Q: How does the starting design sit on its target, an HNH domain-containing protein from Fictibacillus?

Target: MKNEKKCTKCEQLKSKKEFHKDKASKDGRMNICADCRAISRKENDFQFKQRYYHIRNKMKTLGCTDTLTFAEYSEVAKATTCTYCGRAREEGEIFHIEHVMSPSLGYPNSRANIVPSCEACNRSKYNQPVLTFYERSDTFTPELFQSFLEDFAARNGHSPDEMLGMLCTHQAGEKMIKERKQARKASRKVGA

Starting binder: MTEEEFIERLKKIFGEEQGERYGKQLVKYLKKEDVDFSDEEELEEVLDEIQSLMYYFYFKVRR

The two are predicted to dock like this:
């Protein structure tokens, strides 16, 4: 009927009044009813907050300093651009928070130690130190790296040159620790 | 070498204040991983890596 529309989510036939207005739609109404939209939004908000709590639980297991609030997490997760490729965040997209200096080495879970990263860059970088990622990435350009360094340095109360020294020291330490762990694994296999 | 000698080496790279700060932080993590500071070969490799990274990124990024 002209006054009714079938919700594509729950498949119930409902009055068009039960669908929010949508200028892009042929009939000016969304394809899911207001009830289904409210449920979907509530689930999305729940999942978003769960990502923050999962991060905090991991940080407690590592024993690192944890000062990151949900408001700060949200600011980074919904930042306008990806640190590593510069692309704009899309509507509804949630960026990863990237710890620049590893919490496993005792660096904090704090607003000062995280930057926004899109899914593609997060997967490409994985657990690589930022300097290693800069050397091999096609999209983390010299201009983007300079912007990252200036912003990260300022947030941590350092000049860019000082911050570069901290990043170099962090990377060298991570490399040594990683190599020691690999040597211990190899020794156990041989000595068995 | 000693922890103090390792920190002094970092002070030569970064200057007094920064070398002490970065050095103390790195020493803390190396000790957590049971690094023996008398094993100078590993420590020299770390110091060489830091200097190489600083040289590379200073000329490639900052200059």
């Amino acid at each position: 009927m002209k006054n009714e529309k079938k919700c594509t989510k729950c498949e119930q036939l409902k009055s068009k009044k039960e669908f929010h207005k949508d200028k892009a739609s042929k009939d000016g109404r969304m394809n899911i009813c207001a009830d289904c939209r409210a449920i979907s939004r509530k689930e999305n908000d729940f999942q978003f907050k769960q990502r923050y709590y999962h991060i905090r639980n991991k940080m407690k297991t590592l024993g690192c300093t944890d000062t990151l609030t949900f408001a700060e997490y949200s600011e980074v997760a919904k930042a306008t651009t990806c640190t590593y490729c510069g692309r704009a965040r899309e509507e509804g997209e949630i960026f990863h928070i990237e710890h620049v200096m590893s919490p496993s080495l005792g660096y904090p879970n704090s607003r000062a130690n995280i930057v926004p990263s899109c899914e593609a860059c997060n997967r490409s970088k994985y657990n690589q130190p930022v300097l290693t990622f800069y050397e091999r990435s096609d999209t983390f350009t010299p201009e983007l790296f300079q912007s990252f360094l200036e912003d990260f340095a300022a947030r941590n109360g350092h000049s860019p040159d000082e911050m570069l020294g901290m990043l170099c020291t962090h990377q060298a330490g991570e490399k040594m620790i990683k190599e020691r762990k690999q040597a211990r694994k190899a020794s156990r296999k041989v000595g068995a | 070498m000693t922890e103090e000698e390792f920190i002094e080496r970092l002070k030569k790279i970064f200057g007094e204040e920064q070398g002490e700060r970065y050095g103390k932080q790195l020493v803390k993590y190396l000790k957590k991983e049971d690094v023996d500071f008398s094993d100078e070969e590993e420590l020299e490799e770390v110091l060489d890596e830091i200097q190489s990274l600083m040289y590379y990124f200073y000329f490639k990024v900052r200059r």

A: The binder has three helices and 63 residues, so every residue numbered above 100 here is the target's. Helices 2 and 3 make most of the contacts, lying along a helical stretch of the target from Asp161 to Arg180. Helix 2 also reaches the loop around Tyr107, and the end of helix 3 meets Tyr134 and Phe145. All structures and binding effects here come from evaluating computer models, not from measurement.

Q: The starting design is the reference until a variant outranks it. What does Glu42Gln in helix 3 do?

A: It is predicted to be neutral and is not kept. Glutamine still touches the target's Met176 but loses the salt bridge to Arg180, which suggests that this charge pair contributes little.

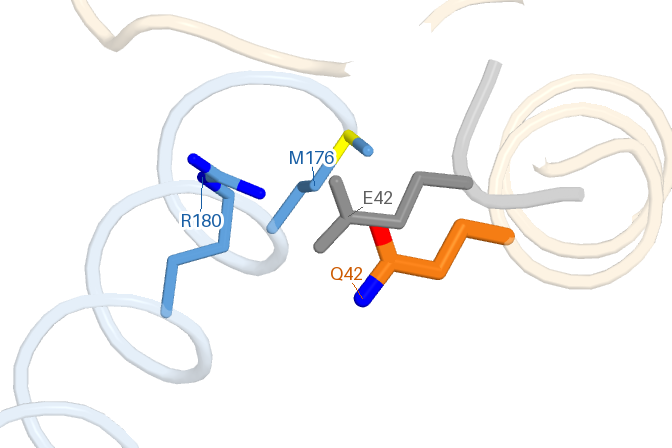
Glu42Gln is shown with target Met176 and Arg180, the old side chain in gray, the new one in orange and the target's residues in blue. Only one of the repeated predictions is pictured each time, with dashes for its possible hydrogen bonds; the discussion ignores those that don't recur across predictions.

Q: And Glu49Leu, further along that helix?

A: The variant ranks about level with the reference, which stays. Leucine keeps the contact with the target's Ala172 and rests against Lys175, where glutamate forms a salt bridge. Nonpolar contact with the lysine may offset the lost charge pair.

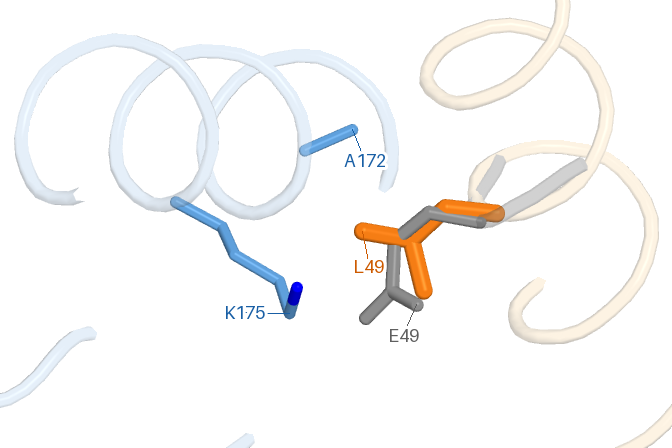
Glu49Leu appears with target Ala172 and Lys175.

Q: What about Arg21Lys in helix 2 with Met54Val in helix 3?

A: Predicted affinity rises, and this becomes the reference. Either residue at 21 only grazes the target's His158. Valine at 54 keeps methionine's contact with Cys168 and gives up Gly165. A compact side chain may fit better here, but the contacts show no clear cause, and neither substitution is tested alone.

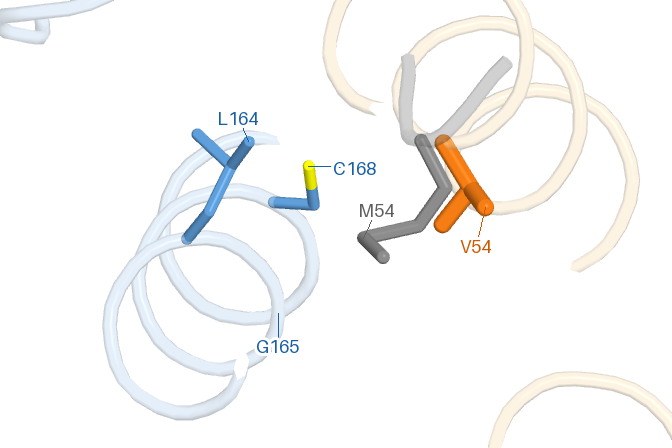
Met54Val is shown beside target Leu164, Gly165 and Cys168.

Q: How does Tyr58Phe, late in helix 3, fare?

A: It ranks higher and is carried forward. Tyrosine touches the target's Leu164 and hydrogen bonds to the backbone of Asp161 and Gly165. Phenylalanine, lacking the hydroxyl, lies against all of these residues. Burying a hydroxyl costs it its bonds to water, so a plain ring may suit this surface better.

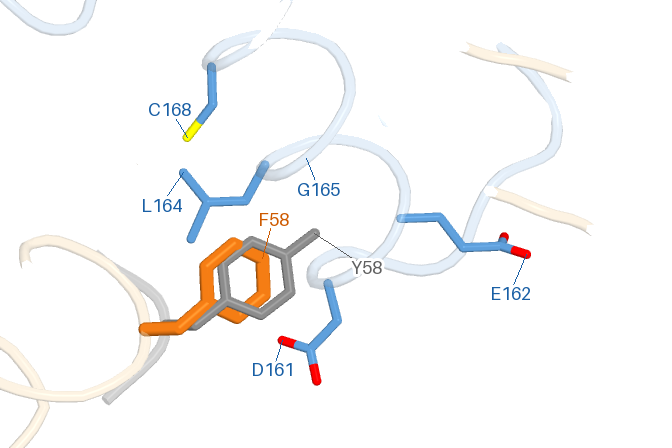
Tyr58Phe appears with target Asp161, Glu162, Leu164, Gly165 and Cys168.

Q: What happens with Tyr22Leu in helix 2?

A: The substitution is predicted to be beneficial and joins the reference. Leucine loses tyrosine's hydrogen bond to the backbone of the target's Glu162 and its contact with Gly165, but stays against Met166 and Thr169. A smaller nonpolar side chain seems to fit that patch more comfortably.

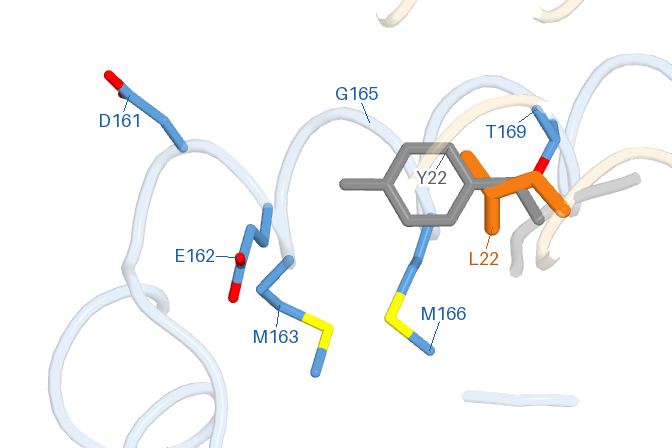
Tyr22Leu is shown with target Asp161, Glu162, Met163, Gly165, Met166 and Thr169.

Q: What of Phe14Thr in helix 1 together with Glu49Thr?

A: Predicted affinity falls sharply, and the pair is dropped. Thr14 keeps the target's Thr169 but loses Gly165, while Thr49 leaves Ala172 and Lys175 for Met176. The whole binder shifts, and its Gln25 parts from Tyr107. Since leucine is tolerated at 49, the lost salt bridge alone is an unlikely explanation; shortening either side chain may unsettle the fit.

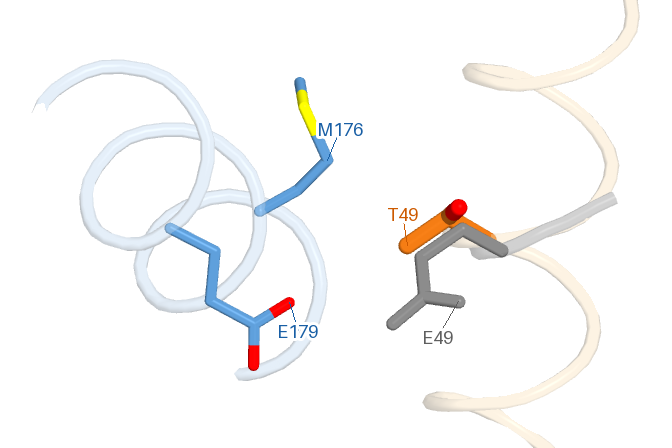
Glu49Thr appears with target Met176 and Glu179, the old binder overlaid on the new pose.

Q: And Leu26Ala in helix 2, with Arg63Pro at the binder's tip?

A: This variant ranks lower and is set aside. Position 63 has no lasting target contact either way. In the reference, Leu26 brushes the target's Thr169 and Gly173; alanine brushes only Thr169, and the binder's Phe14 and Leu22 lose hold of that threonine. Less bulk may loosen the region, though proline could also contribute.

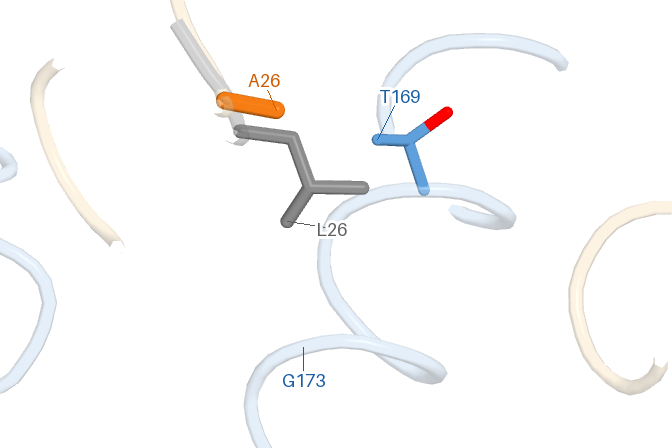
Leu26Ala is shown with target Thr169 and Gly173.

Q: How do Leu53Ser and Phe57Tyr, both in helix 3, turn out?

A: They are predicted to be strongly deleterious and are not kept. Ser53 still touches the target's Cys168 but trades leucine's packing against Gln171 for a hydrogen bond. Tyr57 hydrogen bonds to Glu135 and the backbone of Leu131, gaining Cys168 and losing Tyr134. The new bonds apparently fail to repay the loss of nonpolar character.

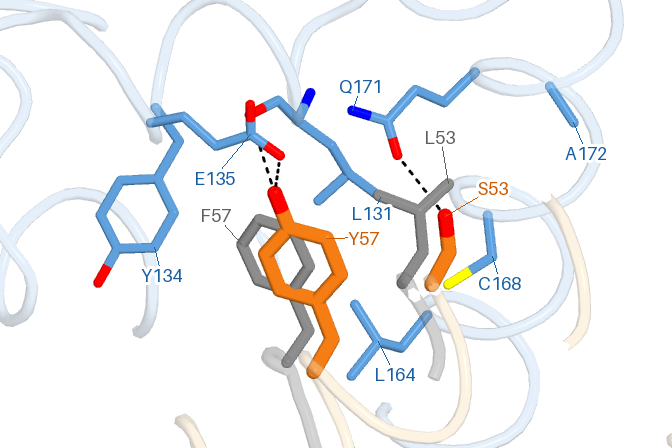
Leu53Ser and Phe57Tyr appear among target Leu131, Tyr134, Glu135, Leu164, Cys168, Gln171 and Ala172.

Q: What does Leu26Asn do alongside Val61Met, near the end of helix 3?

A: Predicted affinity falls, so the reference stands. Asn26 gains a hydrogen bond to the target's Thr169, but Met61 finds no stable contact where valine touches Tyr134, and the binder's Gln25 loses its hydrogen bond to Tyr107. Either a polar residue at 26 or a longer one at 61 could be responsible.

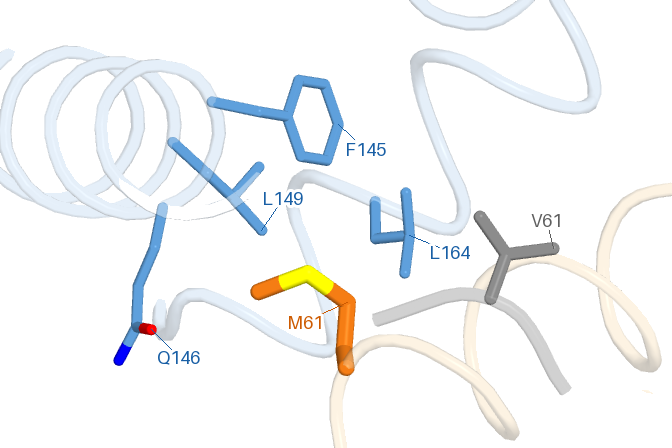
Val61Met is shown with target Phe145, Gln146, Leu149 and Leu164, the old binder overlaid on the new pose.

Q: What about Val35Ile, in the loop after helix 2, with Phe57Leu?

A: The pair ranks far lower and is discarded. Isoleucine meets the target's Met176 and Arg180 just as valine does. Leu57 keeps Leu131, Tyr134 and Leu164 but no longer reaches Glu135, and the neighboring binder residue Phe58 loses Gly165. Leucine may underfill the ring's space, although isoleucine cannot be cleared.

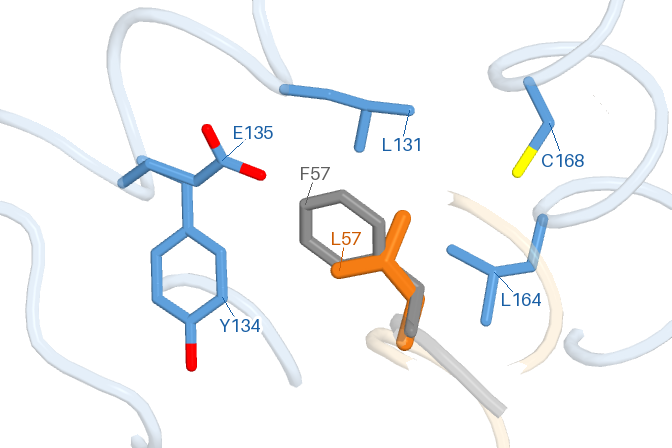
Phe57Leu appears with target Leu131, Tyr134, Glu135, Leu164 and Cys168.

Q: And Phe14Leu with Asp34Phe, in that same loop?

A: Predicted affinity drops steeply, and neither is kept. Leu14 holds the target's Gly165 but loses Thr169. Residue 34 bonds to Arg180 through its own backbone either way, so the new ring adds no contact. These small differences do not explain so large a fall; effects on the binder's own fold are possible.

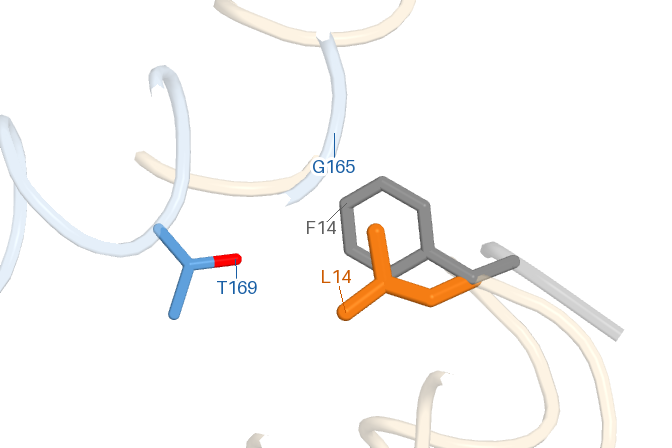
Phe14Leu is shown with target Gly165 and Thr169.

Q: How does Glu33Tyr, at the end of helix 2, fare with Leu53Tyr?

A: The combination is predicted to be deleterious and is left behind. Tyr33 keeps the target's Ile177 and adds Lys181; Tyr53 keeps Cys168 and Gln171 and adds a hydrogen bond to the latter. The binder's Tyr29 loses Tyr107, but otherwise the contacts offer little explanation.

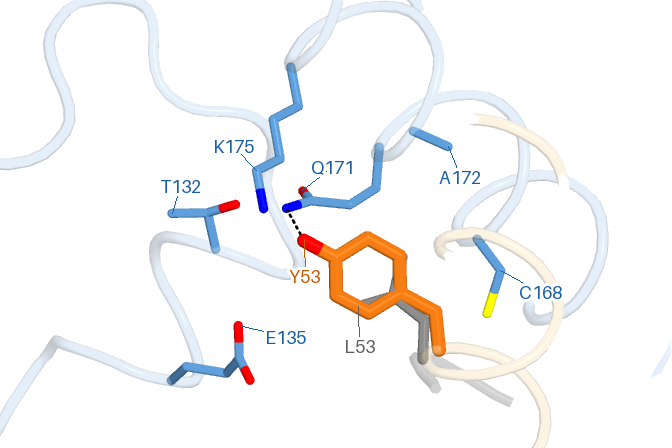
Leu53Tyr appears with target Thr132, Glu135, Cys168, Gln171, Ala172 and Lys175.

Q: What comes of Leu30Tyr in helix 2 plus Glu49Asp?

A: It ranks below the reference, which is retained. Tyr30 settles against the target's Gly173 and Met176, where leucine only skims Met176. Asp49 preserves the salt bridge to Lys175 but loses Ala172. Length may matter more than charge at 49, which would fit the leucine and threonine variants too, but Tyr30 may share the cost.

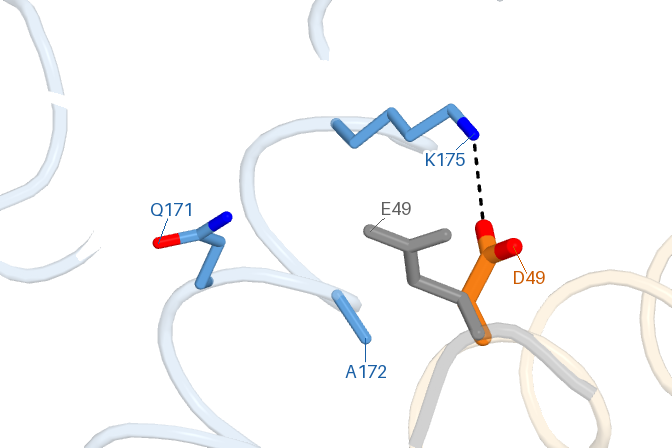
Glu49Asp is shown with target Gln171, Ala172 and Lys175.

Q: What does Phe57Tyr do by itself?

A: Predicted affinity falls, and phenylalanine stays. Tyrosine retains the target's Leu131, Tyr134, Glu135 and Leu164 and adds a hydrogen bond to Glu135, while the binder's Gln25 loses its bond to Tyr107. The hydroxyl seems unwelcome in this largely nonpolar pocket. The fall is smaller than with Leu53Ser included, suggesting that serine carries its own cost.

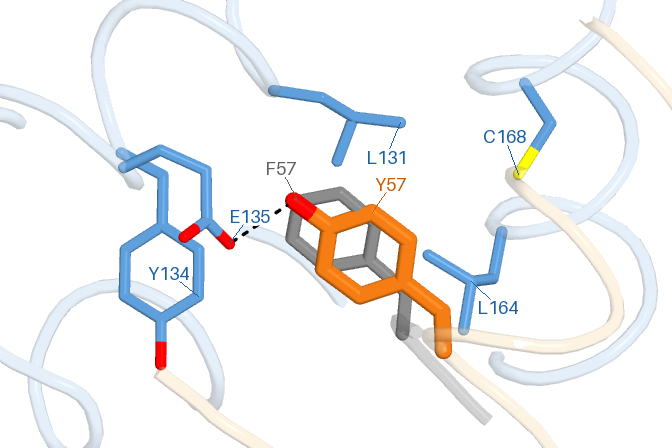
Phe57Tyr appears with target Leu131, Tyr134, Glu135, Leu164 and Cys168.

Q: And Leu26Met combined with Glu42Phe?

A: This variant ranks far higher and becomes the reference. Met26 sits firmly against the target's Thr169 and Gly173, which leucine only brushes. Phe42 gives up the salt bridge to Arg180 but covers Met176, Ile177 and Arg180. Nearby, the binder's Gln25 gains a hydrogen bond to His170, and Tyr29 exchanges Tyr107 for Ser104 and Gly173. Fuller nonpolar coverage of the target helix plausibly explains the gain, though both substitutions may contribute.

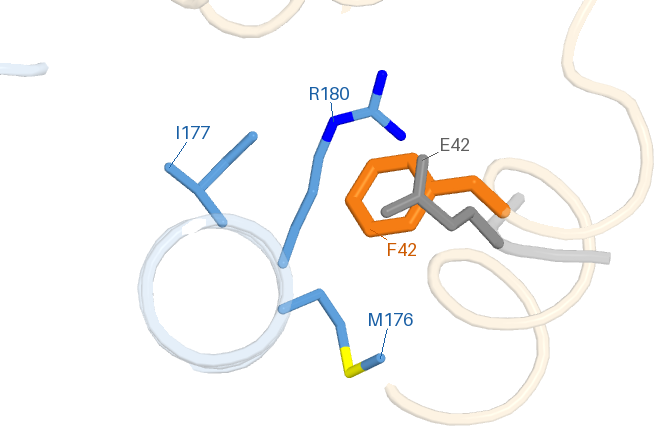
Glu42Phe is shown with target Met176, Ile177 and Arg180.

Q: What is the effect of Tyr29Leu in helix 2?

A: It is predicted to be deleterious, so tyrosine remains. The ring spans the target's loop, at Ser104 and Leu105, and its helix, at Gly173, Glu174 and Ile177. Leucine keeps only Leu105 and Ile177, and the binder's Phe42 loses Ile177. It seems too small to fill this gap.

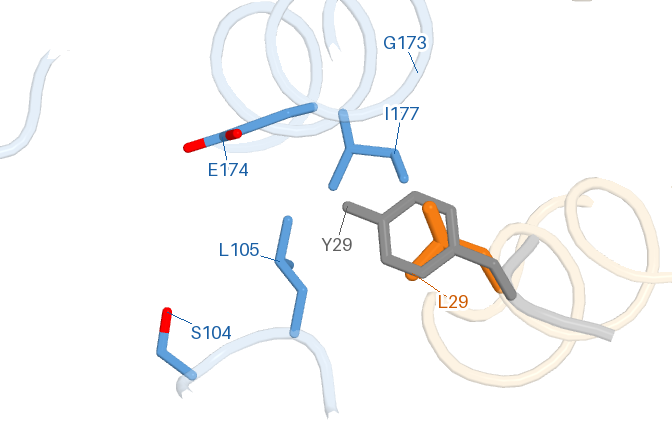
Tyr29Leu appears with target Ser104, Leu105, Gly173, Glu174 and Ile177.

Q: And Phe42Leu?

A: Predicted affinity falls, and the reference is unchanged. Leucine touches the target's Met176 but misses Ile177 and Arg180, and the contacts that the binder's Gln25 and Tyr29 gained alongside Phe42 disappear. With Met26 present in both designs, this isolates an advantage for the ring over leucine, probably its broader reach.

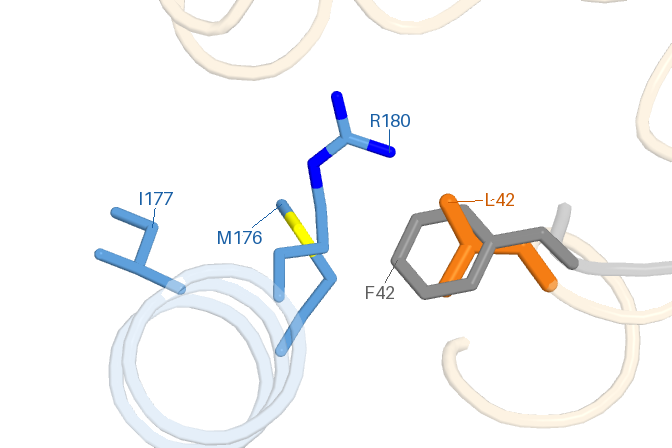
Phe42Leu is shown with target Met176, Ile177 and Arg180.

Q: Which design is best overall?

A: The one carrying Arg21Lys, Tyr22Leu, Leu26Met, Glu42Phe, Met54Val and Tyr58Phe. It ranks far above the start, and its interface is predicted with confidence.

Final binder: MTEEEFIERLKKIFGEEQGEKLGKQMVKYLKKEDVDFSDEEFLEEVLDEIQSLVYYFFFKVRR

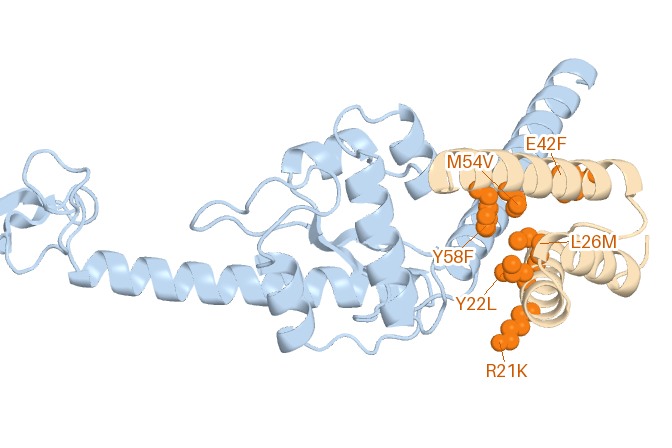
The final complex shows the target in pale blue and the binder in pale orange, with side chains that differ from the start as orange spheres.

Q: What does this target want from a binder?

A: The predictions favor close nonpolar coverage of the target helix. Single substitutions support phenylalanine at binder position 57, in the pocket around Leu131, Tyr134 and Leu164; phenylalanine at 58, over Asp161 and Gly165; and leucine at 22, against Met166. They also support large rings at 42, across Met176, Ile177 and Arg180, and at 29, between the target's loop and helix.

Paired substitutions point less surely to Met26 against Thr169 and Gly173, Leu53 and Val54 around Cys168, and keeping Phe14 and Val61. Position 49 accepts glutamate or leucine, both of which reach Ala172.

The predictions disfavor tyrosine at 22, 57 and 58, leucine in place of the rings at 29 and 42, and, more tentatively, small or polar residues at 26 and 53. At these positions, they reward a side chain's fit more consistently than an added hydrogen bond or salt bridge.